# Designing a nanobody against a DUF2237 domain-containing protein

A helical threonine, flanked by a glutamate and a histidine, marked the site studied here on the target, a DUF2237 domain-containing protein. Every structure and binding outcome below was computed, and none was tested by experiment.

Target sequence: MNSHEKNVLNEKLETCSLQPLTGFNRNGDCRISAADRGRHGVCAQVTRAFLEFTRRRGNDLYTPDRLGGFPGLKPGDRWCLCEDRWQEAFDHGVAPPVIMAATHARVLDRIPLARIETHALATPTDG

Starting nanobody sequence: EVQLLESGGGEVQPGGSLRLSCAASGFALRSANTSWYRQAPGKQREWVSTILIRGTTDYAESVKGRFTISRDNAKNTLYLQMSSLRAEDTAVYYCAKQPKVSAGGPGPGISWGQGTLVTVKP

A model of the two together, with the target as the first chain:
Amino acid sequence: MNSHEKNVLNEKLETCSLQPLTGFNRNGDCRISAADRGRHGVCAQVTRAFLEFTRRRGNDLYTPDRLGGFPGLKPGDRWCLCEDRWQEAFDHGVAPPVIMAATHARVLDRIPLARIETHALATPTDG
Amino acid sequence: EVQLLESGGGEVQPGGSLRLSCAASGFALRSANTSWYRQAPGKQREWVSTILIRGTTDYAESVKGRFTISRDNAKNTLYLQMSSLRAEDTAVYYCAKQPKVSAGGPGPGISWGQGTLVTVKP
Repeated sequence: MNSHEKNVLNEKLETCSLQPLTGFNRNGDCRISAADRGRHGVCAQVTRAFLEFTRRRGNDLYTPDRLGGFPGLKPGDRWCLCEDRWQEAFDHGVAPPVIMAATHARVLDRIPLARIETHALATPTDG
Repeated sequence: EVQLLESGGGEVQPGGSLRLSCAASGFALRSANTSWYRQAPGKQREWVSTILIRGTTDYAESVKGRFTISRDNAKNTLYLQMSSLRAEDTAVYYCAKQPKVSAGGPGPGISWGQGTLVTVKP
């Protein structure tokens, strides 16, 4: 894990998911590299509503693609989302919860922190 | 149960102003992030503005500088002050309670009000 990468809280970027194995480079972290045109920096816990919505918008995250190394997602999985896909869902009221500690700081270049905070996955005591 | 009751819609000329109200019950506004959304005829619902629990506000680019979200925690009422209204602001406006988010699986979705119609006459 690269200890120099920062999350949206300006802390060490945490692992998003190893099962399913996520990240643009499939190493579990939501890093945004120069090759990552989609800027897959948002670590989200996907929901049925989000998966159905984004599929209708041309982003099918349900269907596995074994040759492409994509496992297919189910509700509850954590995944590094394209920031524009997260924003699209937010605009339509179906954005999934965000794991702030695993969401890359560079997401803030285009999405305000306050917006992301409305979907921050809370600890049990925030309930 | 959570209920959200919008009011204050009506007809207005371009350049005019309206103030929408949303009376909340079943939860305290101070305890939830709350939003306004709108839906124009034949279009999908779109986000307008959010006020967070701590009072921070956020706006869609199309309404920045013209709309102001606010709340009165004592009256448990959310507001949207709309000014410099344009024909494209014509829509049904919905008050919304953003869901609680937990690690324990899928939470409830957004809680919606019934909507109030705003018509900006050309």

Residues are numbered sequentially along each chain, without an antibody numbering scheme. In the starting model, the binder's CDR1 and CDR2 loops met the target helix carrying that threonine, Thr118. The binder's framework lay against target Phe90 through Gly93, and its CDR3 loop reached target Pro97, Ala120 and Leu121. Each step made one replacement in the template, meaning the best design up to that point.

Step 1. The binder received phenylalanine in place of Ile110, a CDR3 residue that rested on target Gly93. The variant showed a predicted loss in affinity. It could not be placed reliably on the target, so its contacts were unknown. Glycine lets a partner approach the backbone closely, and an aromatic ring may have been too bulky for that approach.

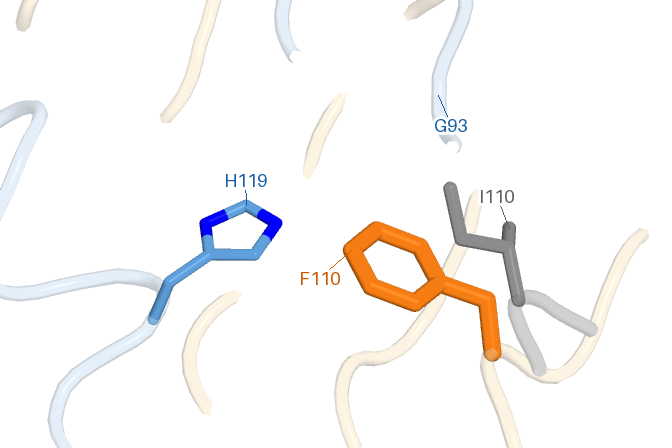
Phenylalanine (orange) in place of binder Ile110 (gray), with target Gly93 and His119 in blue. Throughout, dashed lines are the polar contacts of just the one model drawn; the text goes by what most predictions agree on, which may be fewer bonds.

Step 2. Proline went in place of Leu52 in CDR2, where the leucine had lain against target Ala114, Glu117 and Thr118. With this replacement, the binder was expected to grip more loosely than the template. No dependable model of the complex emerged. Proline restricts the backbone and lacks an amide hydrogen, so it may have distorted the loop.

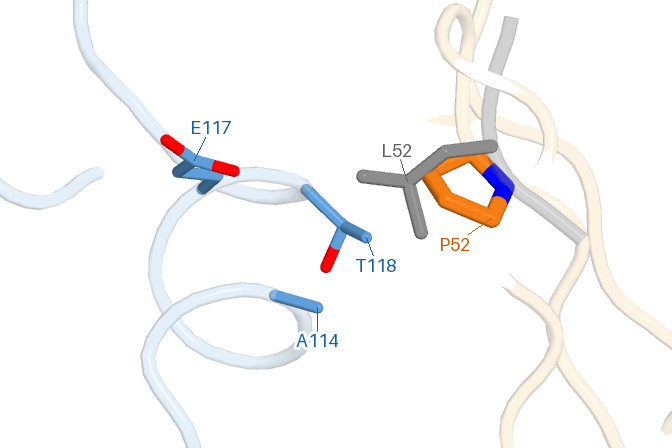
Proline in place of binder Leu52, with target Ala114, Glu117 and Thr118.

Step 3. Aspartate was put in place of Asn33, a CDR1 residue in contact with target Thr118. The computed effect on binding was strongly unfavorable, and the binder's position became uncertain. The two side chains have nearly the same shape, which suggested a chemical cause: the new negative charge may have been repelled by nearby target Glu117, or been costly to bury.

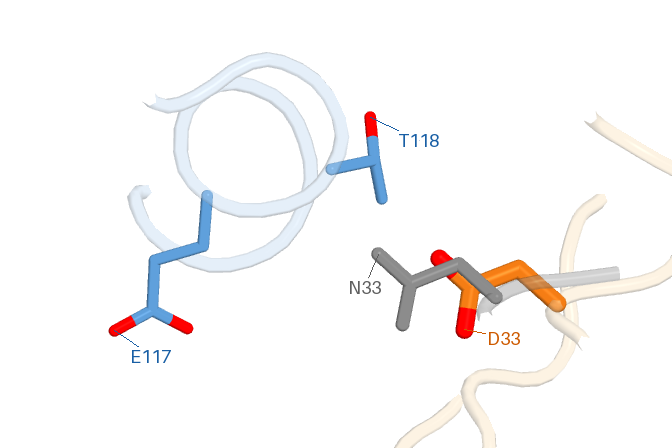
Aspartate in place of binder Asn33, with target Glu117 and Thr118.

Step 4. Tyrosine in place of Leu52 again altered the CDR2 residue lying on target Ala114, Glu117 and Thr118. The prediction was a large loss in affinity, with no trustworthy bound arrangement. Space against the target helix was probably too limited for a phenol ring.

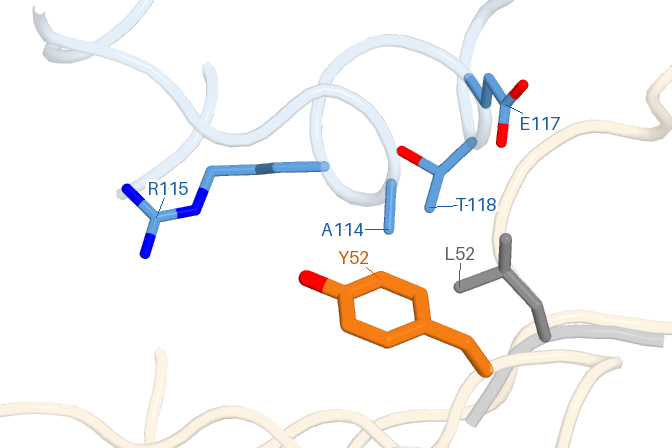
Tyrosine in place of binder Leu52, with target Ala114, Arg115, Glu117 and Thr118.

Step 5. The binder took tyrosine in place of Asn33, its CDR1 contact with target Thr118. It was then expected to hold the target far more loosely than the template did. The modelling did not settle on a complex, although crowding by the much larger side chain was a plausible cause.

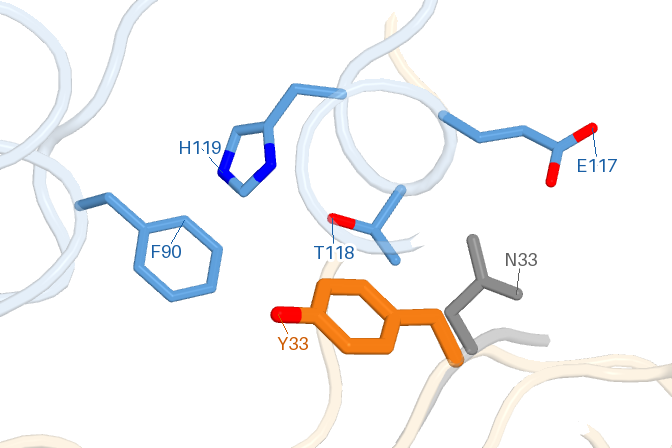
Tyrosine in place of binder Asn33, with target Phe90, Glu117, Thr118 and His119.

Step 6. Isoleucine went in place of Gln98, a CDR3 residue that only grazed target His119. The predicted effect on binding was favorable, and this variant became the template. Ile98 lightly touched target Thr118 and His119, while binder Val101 lost its contact with target Ala120. Such slight contacts did not explain the gain well, though a nonpolar side chain may have been easier to shield from water than an amide.

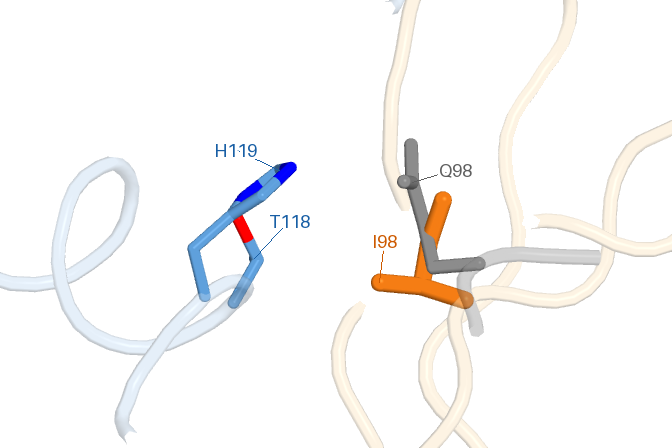
Isoleucine in place of binder Gln98, with target Thr118 and His119.

Step 7. Tryptophan was put in place of Asp58, the CDR2 residue that formed a salt bridge with target Arg115. Computed affinity fell steeply, and the variant had no reliable position on the target. A neutral indole cannot form that salt bridge, so the lost charge pairing, perhaps together with the added bulk, was the likely reason.

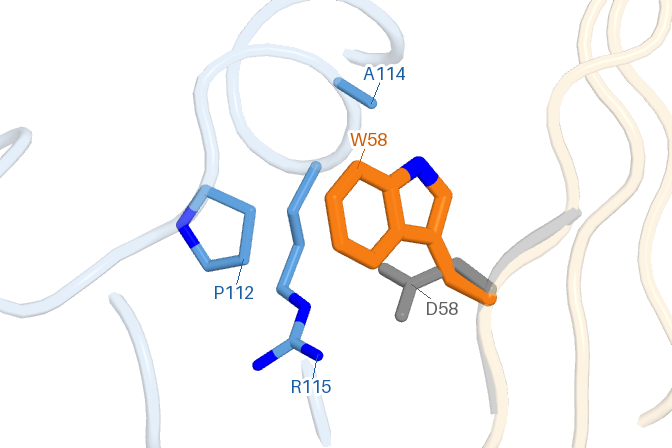
Tryptophan in place of binder Asp58, overlaid on the template's pose, with target Pro112, Ala114 and Arg115.

Step 8. The binder received asparagine in place of Arg54, a CDR2 residue salt-bridged to target Glu117. Its predicted grip was far looser than the template's. The new contacts could not be established, but asparagine is shorter and uncharged, and it presumably left the glutamate without a partner.

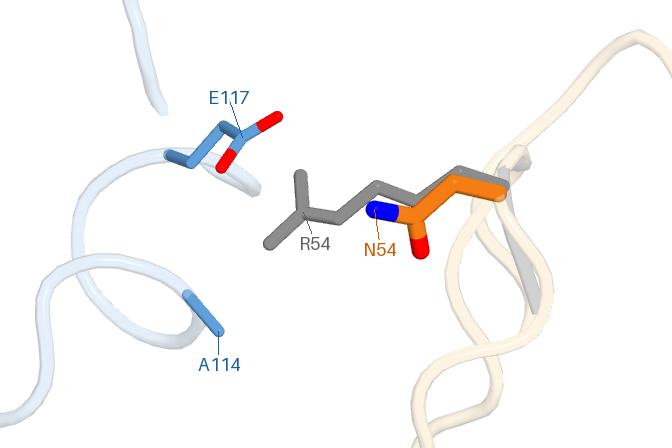
Asparagine in place of binder Arg54, overlaid on the template's pose, with target Ala114 and Glu117.

Step 9. Threonine went in place of Leu52 in CDR2, which in this template lay against target Ala114 and Thr118. The computed effect on binding was strongly favorable, and the variant, carrying Thr52 and Ile98, became the template. Thr52 itself merely brushed those target residues. However, binder Thr56 now met target Ala114, and binder Ile98 settled against target Thr118 and His119. The smaller side chain probably let the surrounding loops seat more closely on the helix, an example of a residue helping through its neighbors.

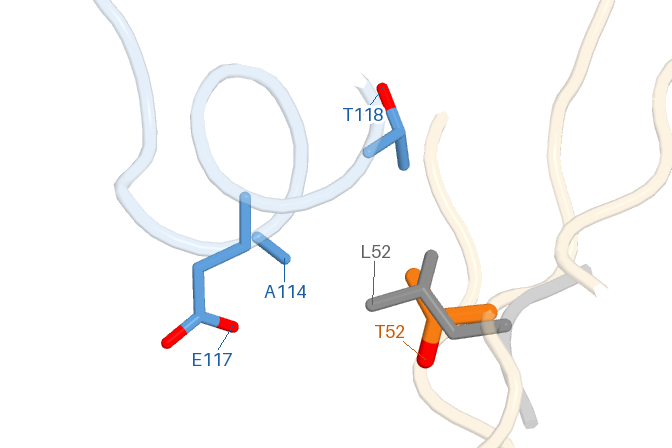
Threonine in place of binder Leu52, with target Ala114, Glu117 and Thr118.

Step 10. Lysine was put in place of Ile98, the CDR3 residue now resting on target Thr118 and His119. The variant showed a large predicted loss in affinity. Lys98 kept only the His119 contact, and binder Tyr37 lost a hydrogen bond to the backbone of target Phe90. A long, charged side chain was probably hard to accommodate here and may have shifted the adjoining framework.

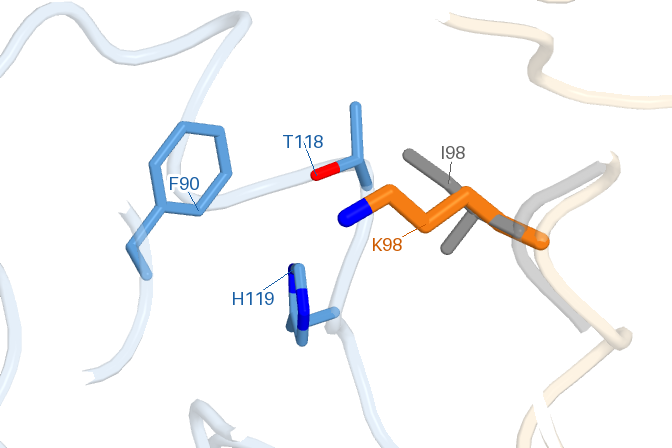
Lysine in place of binder Ile98, with target Phe90, Thr118 and His119.

Step 11. Tyrosine in place of Asn33 was tried again, now on the template with Thr52 and Ile98, where this CDR1 asparagine still touched target Thr118. The binder was expected to grip far more loosely than that template. Tyr33 maintained the contact, but binder Thr56 parted from target Ala114 and binder Ile98 from target His119. The ring appeared to prop the neighboring loops away from the helix.

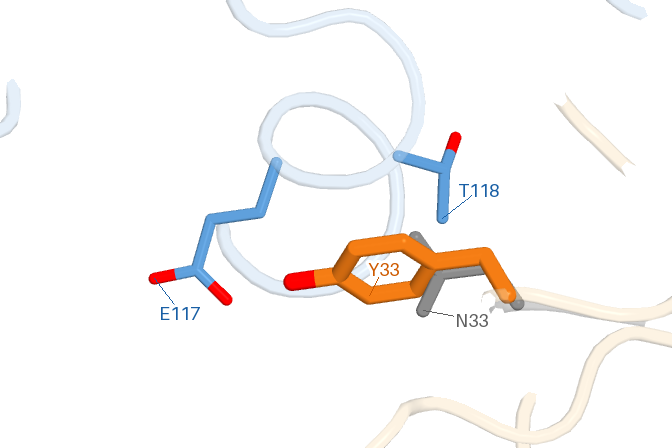
Tyrosine in place of binder Asn33, with target Glu117 and Thr118.

Step 12. Threonine in place of Asn33 altered the same CDR1 contact with target Thr118. The predicted effect on binding was strongly unfavorable. Thr33 still met that residue, yet binder Ile98 lost its packing against target Thr118 and His119. Bulk alone therefore could not account for this position's sensitivity. Taken with aspartate and tyrosine, the result suggested that both the shape and the neutral amide of asparagine mattered.

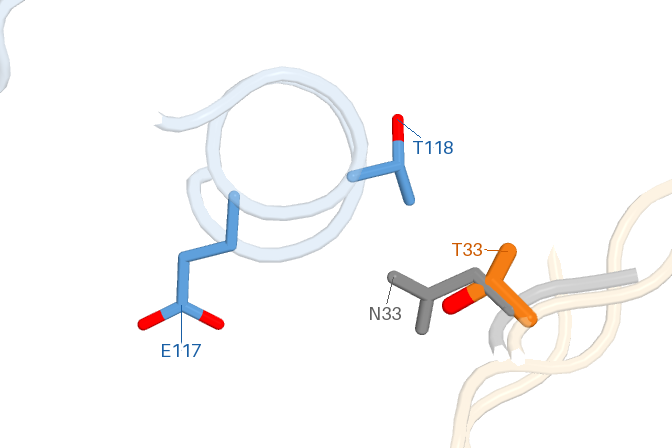
Threonine in place of binder Asn33, with target Glu117 and Thr118.

Step 13. Glutamine went in place of Ala103, a CDR3 residue that skimmed target Arg78, Leu121 and Ala122. Predicted affinity was essentially unchanged, and the template kept its alanine. Gln103 did make fuller contact with target Leu121, but any benefit may have been offset by the cost of ordering a flexible polar side chain.

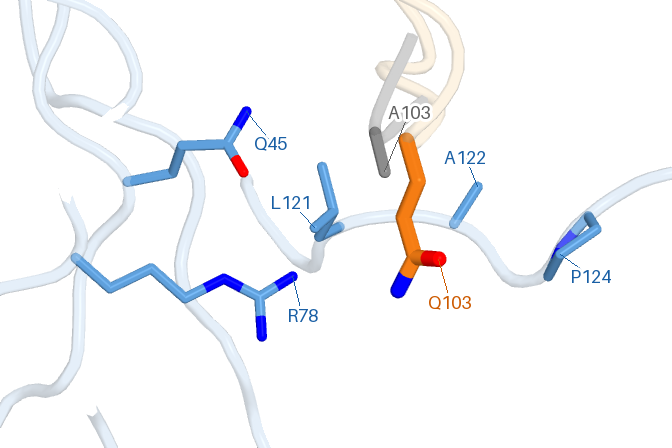
Glutamine in place of binder Ala103, with target Gln45, Arg78, Leu121, Ala122 and Pro124.

Step 14. The binder took tryptophan in place of Val101, a CDR3 residue that lay on target Pro97 and Leu121 and shared a backbone hydrogen bond with target Ala122. It was predicted to grip more tightly, and the variant became the template. Trp101 preserved those interactions, reached target His119 and hydrogen-bonded to the backbone of target Thr118. Binder Trp112, in the framework, also came against target Gly93. The indole probably suited this patch because it combines a broad nonpolar face with a hydrogen-bond donor.

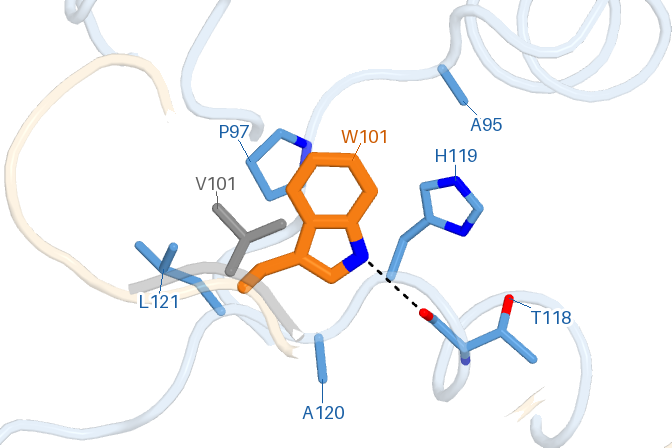
Tryptophan in place of binder Val101, with target Ala95, Pro97, Thr118, His119, Ala120 and Leu121.

Step 15. Histidine was put in place of Ile98, which sat in CDR3 against target Thr118 and His119. The computed effect on binding was neutral, so isoleucine stayed. His98 retained the Thr118 contact but not the one with His119, while binder Thr52 gained packing against target Ala114. Since glutamine and lysine had both lacked close contact with target Thr118, that contact may have been the more valuable one at this position.

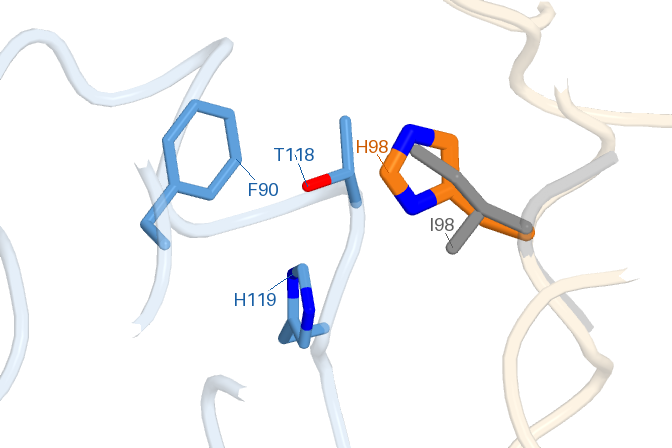
Histidine in place of binder Ile98, with target Phe90, Thr118 and His119.

Step 16. Glutamine went in place of Thr50, a CDR2 residue in faint contact with target Phe90 and Thr118. The variant showed a large predicted loss in affinity and was not kept. Gln50 both lay against target Thr118 and hydrogen-bonded to it, so the contacts did not explain the loss. The longer side chain may have been strained in a confined space.

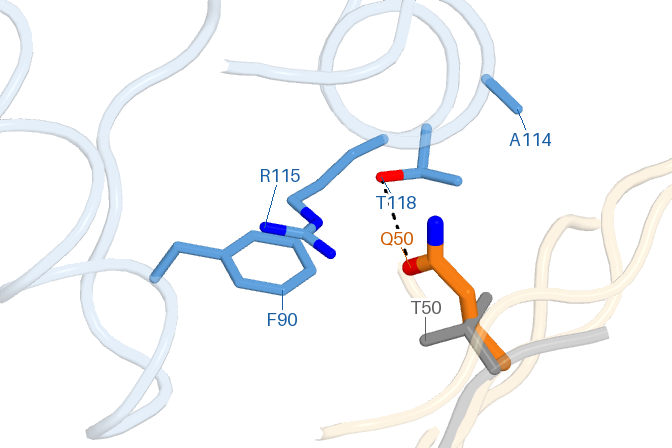
Glutamine in place of binder Thr50, with target Phe90, Ala114, Arg115 and Thr118.

The best design overall was the template from step 14, with threonine in place of Leu52, isoleucine in place of Gln98 and tryptophan in place of Val101. It was predicted to bind far better than the starting nanobody, and its interface was modelled with confidence.

Final nanobody sequence: EVQLLESGGGEVQPGGSLRLSCAASGFALRSANTSWYRQAPGKQREWVSTITIRGTTDYAESVKGRFTISRDNAKNTLYLQMSSLRAEDTAVYYCAKIPKWSAGGPGPGISWGQGTLVTVKP

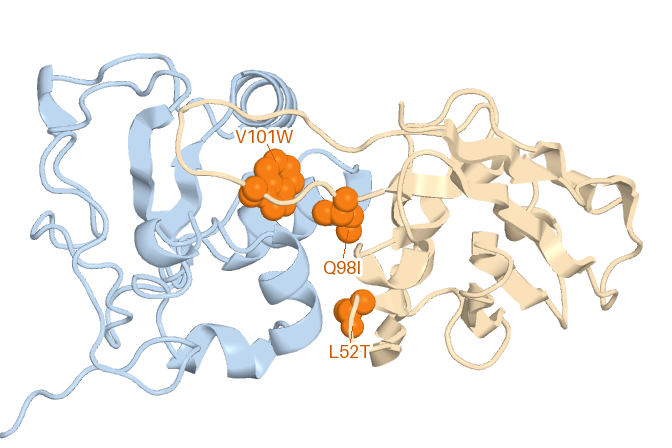
The whole final complex, with the target in pale blue, the binder in pale orange and the side chains that differ from the start as orange spheres.

The predictions favored a binder that fitted closely around the target helix from Ala114 to His119. On the binder, that meant asparagine at 33, small threonines at 50 and 52, and isoleucine or histidine at 98 against target Thr118. They also favored complementary charges, with binder Arg54 facing target Glu117 and binder Asp58 facing target Arg115. Added bulk paid off at binder position 101, where tryptophan covered target Pro97, His119 and Leu121. Binder Tyr37, Gln44, Trp47 and Trp112 supplied framework contacts along target Phe90 to Gly93, although they were never varied.

The predictions disfavored larger side chains at binder positions 33, 50, 52 and 110, aspartate or threonine at 33, proline at 52, lysine at 98, and replacements that removed either salt bridge. Overall, they favored side chains that let the whole interface seat well over those that merely added a local contact.